# Fitting a helical minibinder to the sheet of a Thermus YbjN protein

The site on this YbjN domain-containing protein from Thermus posed a problem of mixed chemistry. Its β-strands exposed aliphatic and aromatic side chains, with lysines and glutamates among them and in the surrounding loops. A binder had to cover the nonpolar surface while leaving nearby charges and backbone groups with either water or a suitable partner.

Target sequence: MNGQMEPLSQERIDRHLKRMGLKVLKNPEDGQSLVLLKEDTRATALVVVAAEGSDSHILSVIAKIENVPPLGTEELLKRANDWNNEHRWPRAFVGEGGLYADFHVDLEKGVSEEQLRNFLLTAFLSLSRLLRWLEGMGEPDLVQLLRLLGLREE

Starting minibinder, 78 residues: MTEEEKLYNELYEIFSQYDAIELFEMIIELIELYEETGDPLVKFMIYVASYAYAEAVKKKFAGNKKYKGFNGKNNDDR

All structures and effects described here were computed, not measured in experiments. Each design was compared with the working design, meaning the best one up to that point, and every swap was made in the binder.

## The end of helix 3 and the following loop

The loop swap K66Y was predicted to be neutral. The binder's lysine had sat near the like charge of target R91, whereas the tyrosine lay against target H104. Elsewhere, binder K60 lost touch with target L46, and binder Y67 and F70 with target Q32. These losses may have offset any relief from repulsion, and K66 stayed.

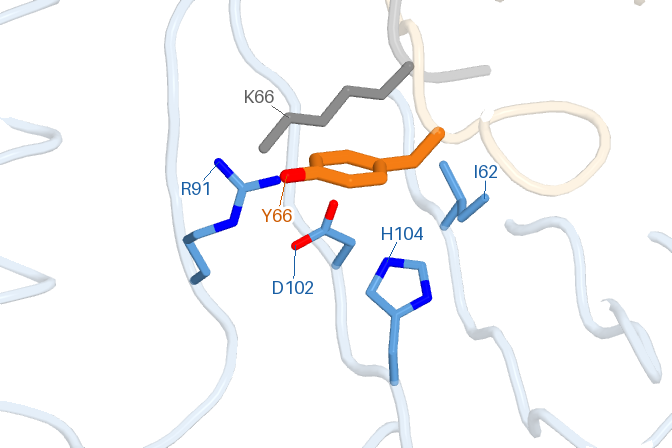
K66Y near target R91 and H104, with the old side chain in gray, the new one in orange and target residues in blue. Throughout, dashed lines are the polar contacts of just the one model drawn; the description keeps to bonds found in a majority of the models.

With K60A, in helix 3, predicted binding was improved. The lysine had touched target L46 and formed a salt bridge with target E66. Alanine gave these up but kept the backbone hydrogen bond to target Y100. Meanwhile, binder A20 reached target L46, and binder I21 reached target T44 and L46. The short side chain probably let helix 2 settle onto the sheet, a gain that could outweigh an exposed salt bridge. This became the working design.

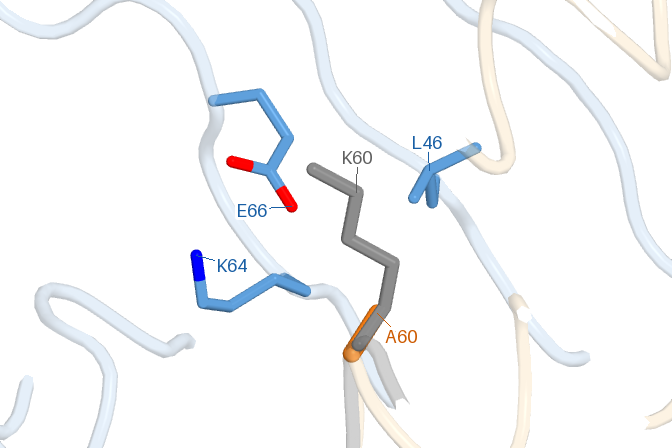
K60A beside target L46, K64 and E66.

F70L, in the loop, was predicted to be beneficial. Phenylalanine had only grazed target D30, while leucine rested along target D30, G31 and Q32. A smaller side chain may have been easier to accommodate there than a rigid ring. The swap was carried forward.

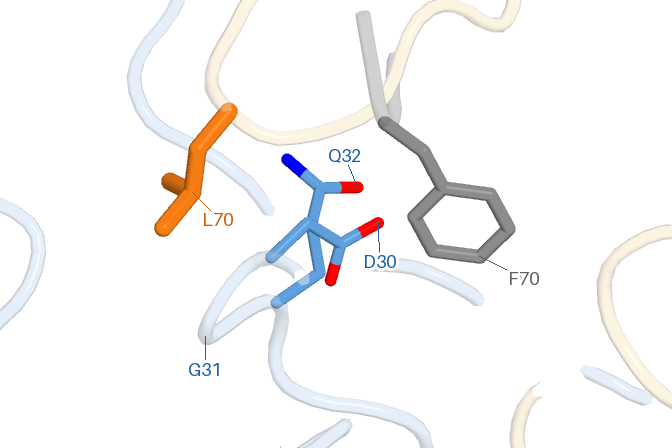
F70L with target D30, G31 and Q32, the old binder superimposed on the new pose.

## The middle of the sheet and its neighboring loop

F61Y, in helix 3, made the design less likely to bind, by the model. Phenylalanine had occupied a patch formed by target L46, V48, I62, A63 and K64. Tyrosine kept most of that contact and hydrogen-bonded to the backbone of target L46, V48 and I62, but it left target A63, and binder I21 lost target L46. Burying a hydroxyl means stripping it of water, and the new bonds apparently did not repay that cost. F61 was retained.

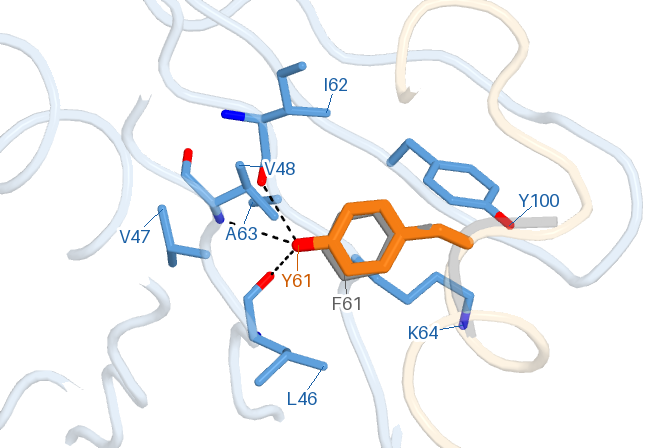
F61Y among target L46, V48, I62, A63 and K64.

The predicted effect of the loop swap G63V was strongly negative. Glycine had made a backbone hydrogen bond to target Y100, which valine traded for contact with target E96. Binder Y67 and L70 gained target I62, and binder K58 paired with target E29, but helix 2 lost contacts with target L34 and L46. Glycine can adopt backbone angles that β-branched valine resists, so the swap may have reshaped the loop and shifted the binder. It was dropped.

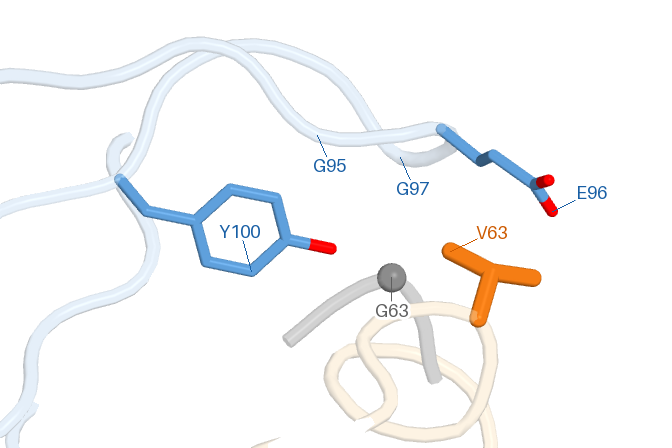
G63V next to target G95, E96, G97 and Y100.

F61M was predicted to be deleterious. Methionine reached the same target residues as phenylalanine (L46, V48, I62, A63 and K64), so the contacts alone did not explain the result. A flexible chain may have filled the space less snugly than a flat ring. The working design kept F61.

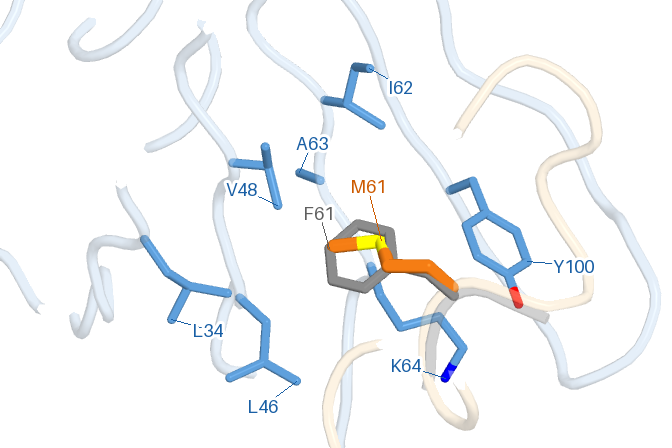
F61M surrounded by target L46, V48, I62, A63 and K64.

## Helix 2 and the margins of the site

Combining F24Y, A60E and K73E reduced predicted binding. In helix 2, binder Y24 kept the ring's contacts with target K23, L25, L34, V35 and L36 and added a hydrogen bond to the K23 backbone. Binder E60 touched target L46 and formed a salt bridge with target K64, but also approached the negative charge of target E66. In helix 4, binder E73 lost the lysine's contact with target G53. Binder A20, I21 and I28 lost target L46, T44 and L25, respectively. A long side chain at position 60 may again have obstructed helix 2, although no single swap could be blamed. None was kept.

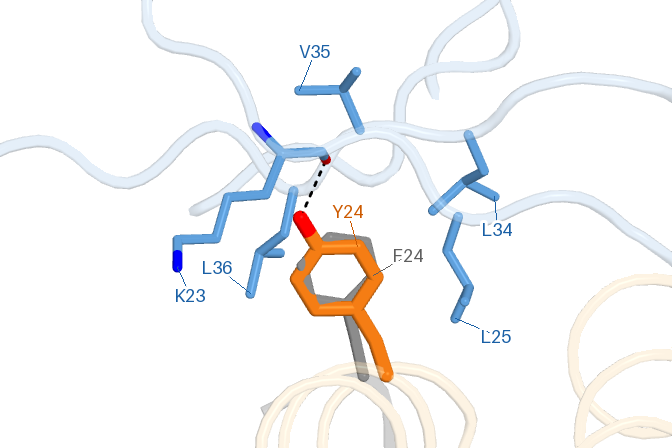
F24Y against target K23, L25, L34, V35 and L36.

A design carrying E25Y, S50E and N64G was less likely to bind, according to the model. Binder position 25 still met target L36, and position 50 still met target P28. Binder G64 made a backbone hydrogen bond to target Y100 but lacked the asparagine's packing against target F93 and Y100. The salt bridge from binder E32 to target K23 also disappeared. Uncovering the aromatic rings was one plausible cost, but the swaps were not separated, and all were set aside.

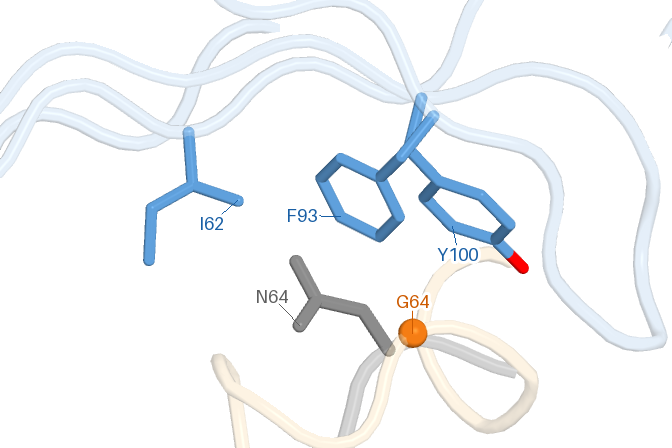
N64G near target I62, F93 and Y100.

I21V, in helix 2, left predicted binding unchanged. Valine held the isoleucine's contacts with target L36, L46 and E66 and lost only target T44. This suggested that a slightly shorter branched side chain could do the same job. I21 remained in the working design.

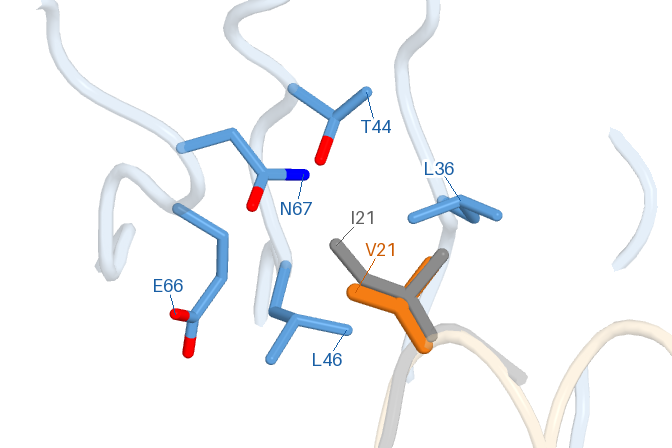
I21V facing target L36, T44, L46 and E66.

In helix 4, K73H had essentially no predicted effect. Lysine had leaned on target G53, while histidine found no lasting partner. That peripheral contact seemed to contribute little, and the swap was not adopted.

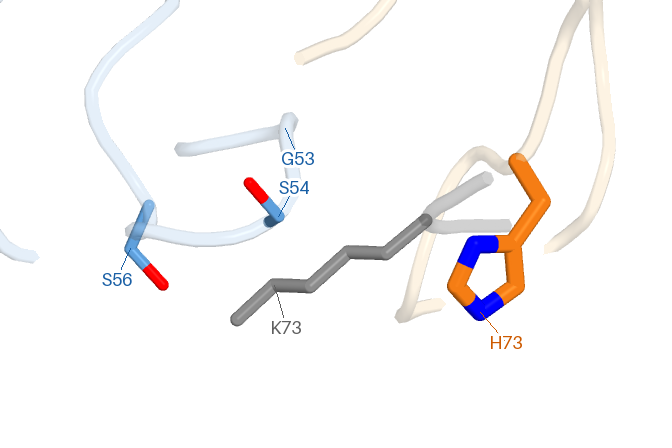
K73H near target G53, S54 and S56.

## Helix 3 against the strands

With F61W, predicted binding was sharply reduced. Tryptophan kept target V48, I62, A63 and K64 and reached target Y100, but lost target L46. Binder A20 also lost L46, and binder A60 lost its backbone hydrogen bond to Y100, although binder K58 gained a salt bridge with target E29. The larger ring probably did not fit without displacing its neighbors. F61 stayed in place.

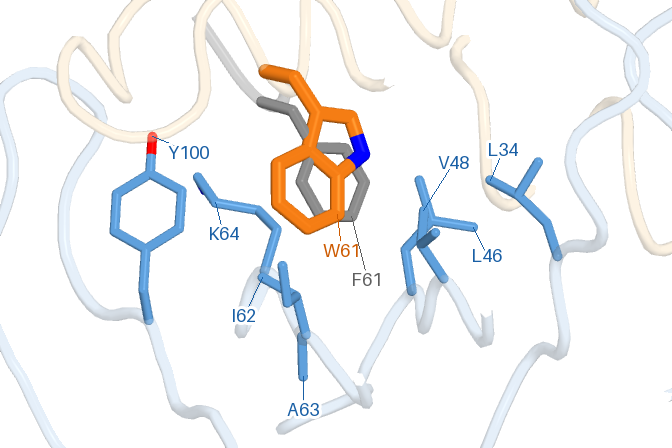
F61W among target L46, V48, I62, A63, K64 and Y100.

Y53L, earlier in helix 3, had a positive predicted effect. Tyrosine had touched target L25, whereas leucine met target L34. Binder F61 also gained target Y100, while binder I21 lost target L46 and binder A54 lost target P28. A compact aliphatic side chain may have nested better among the target's leucines and adjusted how the helix sat. Y53L joined K60A and F70L in the working design.

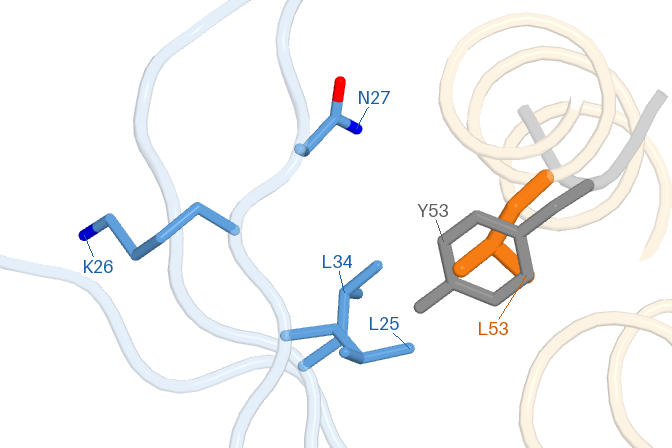
Y53L beside target L25, N27 and L34.

Together, A20L, F61Y and N75Q were predicted to be deleterious. Binder L20 touched target L46 as alanine had, and neither side chain at binder position 75 engaged the target steadily. Binder Y61 hydrogen-bonded to the backbone of target L46, I62 and K64, but lost the packing against L46 and Y100. Binder F24 gained target L46, and binder A54 regained target P28. The earlier result for F61Y alone made the hydroxyl a likely contributor, without clearing the other swaps. The working design did not change.

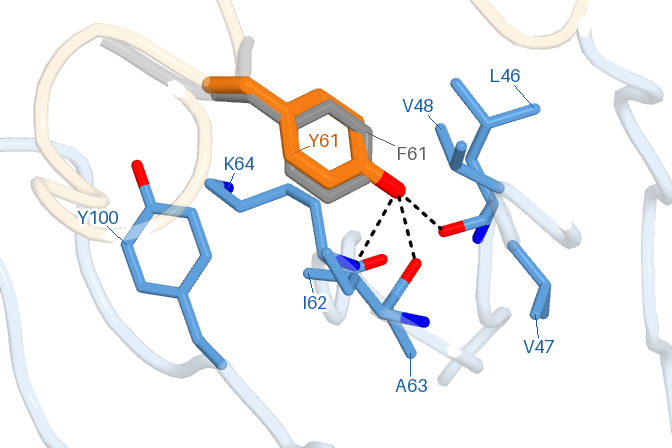
F61Y with target L46, V48, I62, K64 and Y100.

## Helix 2 along the target's N-terminal region

The charge reversal E32K was predicted to be neutral. The binder's glutamate had made only marginal contact with target K23, and lysine placed a like charge nearby. Water may have screened the repulsion at this edge of the interface. E32 was kept.

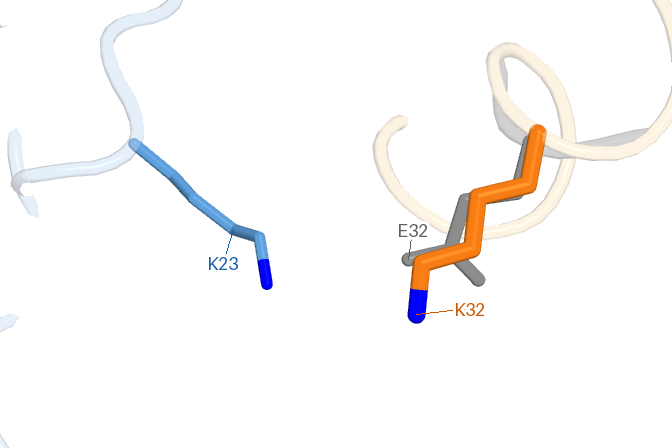
E32K opposite target K23.

F24L lowered the modelled likelihood of binding. Phenylalanine had spanned target L25, L34, V35 and L36, while leucine reached only L25 and L36. A new contact between binder L70 and target E29 did not make up the difference. The position appeared to need the breadth of a ring as well as nonpolar character, and F24 was retained.

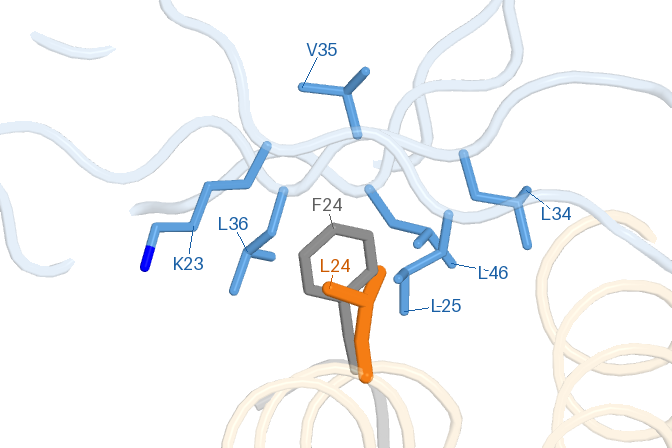
F24L over target L25, L34, V35 and L36.

Predicted binding was unchanged by E32D. The shorter aspartate lost even the faint contact with target K23. Taken with the charge reversal, this suggested that little depended on that pairing. The working design kept its glutamate.

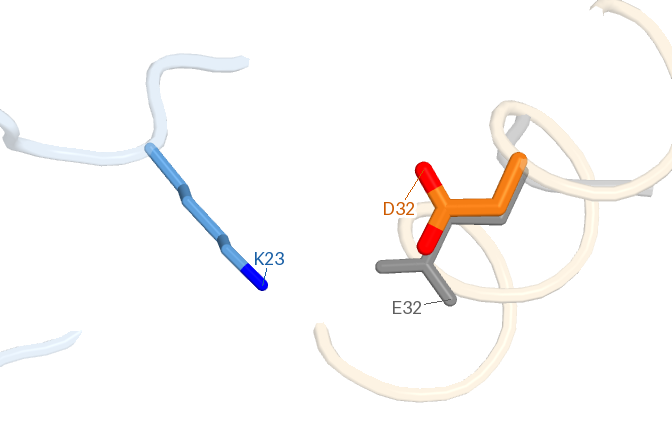
E32D near target K23.

## The binder loop at the aromatic patch

The loop swaps N64I, Y67H and L70A were jointly predicted to be beneficial. Binder I64 kept the asparagine's contacts with target F93 and Y100 and added target I62. Binder H67 still touched I62 but no longer reached target V48, and binder A70 gave up the leucine's by then slight contacts with target E29 and D30. Binder A54 gained target P28, while binder G63 lost its backbone hydrogen bond to target Y100. Isoleucine plausibly suited the nonpolar patch better than an amide did, but the gain could be assigned only to the whole set, which was carried forward.

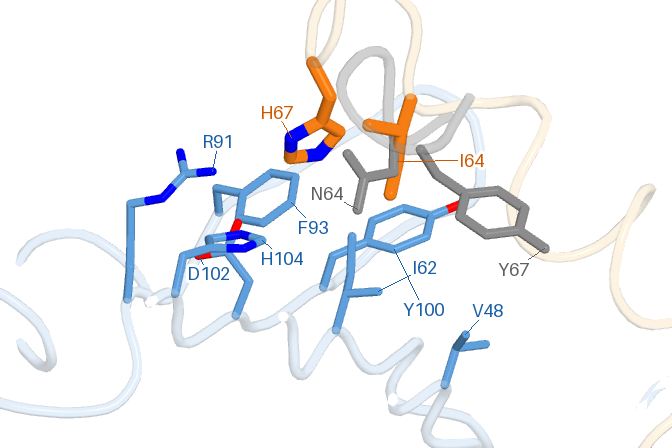
N64I and Y67H with target V48, I62, F93 and Y100.

## The whole interface

That design ranked best overall. It differed from the start by Y53L, K60A, N64I, Y67H and F70A. Its predicted binding was greatly improved over the start, and its interface was modelled with confidence.

Final sequence: MTEEEKLYNELYEIFSQYDAIELFEMIIELIELYEETGDPLVKFMIYVASYALAEAVKKAFAGIKKHKGANGKNNDDR

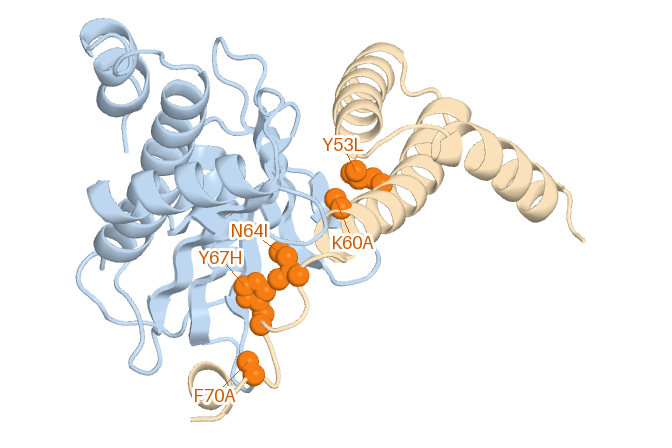
The final complex, with the target in pale blue, the binder in pale orange and side chains that differ from the start as orange spheres.

The predictions favored a nonpolar binder face built around F61, set among target L46, V48 and I62, and F24, spread across target L25 and L34 to L36. Around these rings they favored alanine at binder position 60, leucine at 53 and either isoleucine or valine at 21. In the binder's loop they preferred glycine at 63, along with I64, H67 and A70 as a group. The charges at binder positions 32, 66 and 73 made little predicted difference.

The swaps to avoid, by the model, were above all tryptophan at binder position 61 and valine at 63, followed by tyrosine or methionine at 61, leucine at 24 and probably any long charged side chain at 60. Added hydrogen bonds and salt bridges were poor guides to predicted binding at this site, where the size and shape of nonpolar side chains appeared to matter more.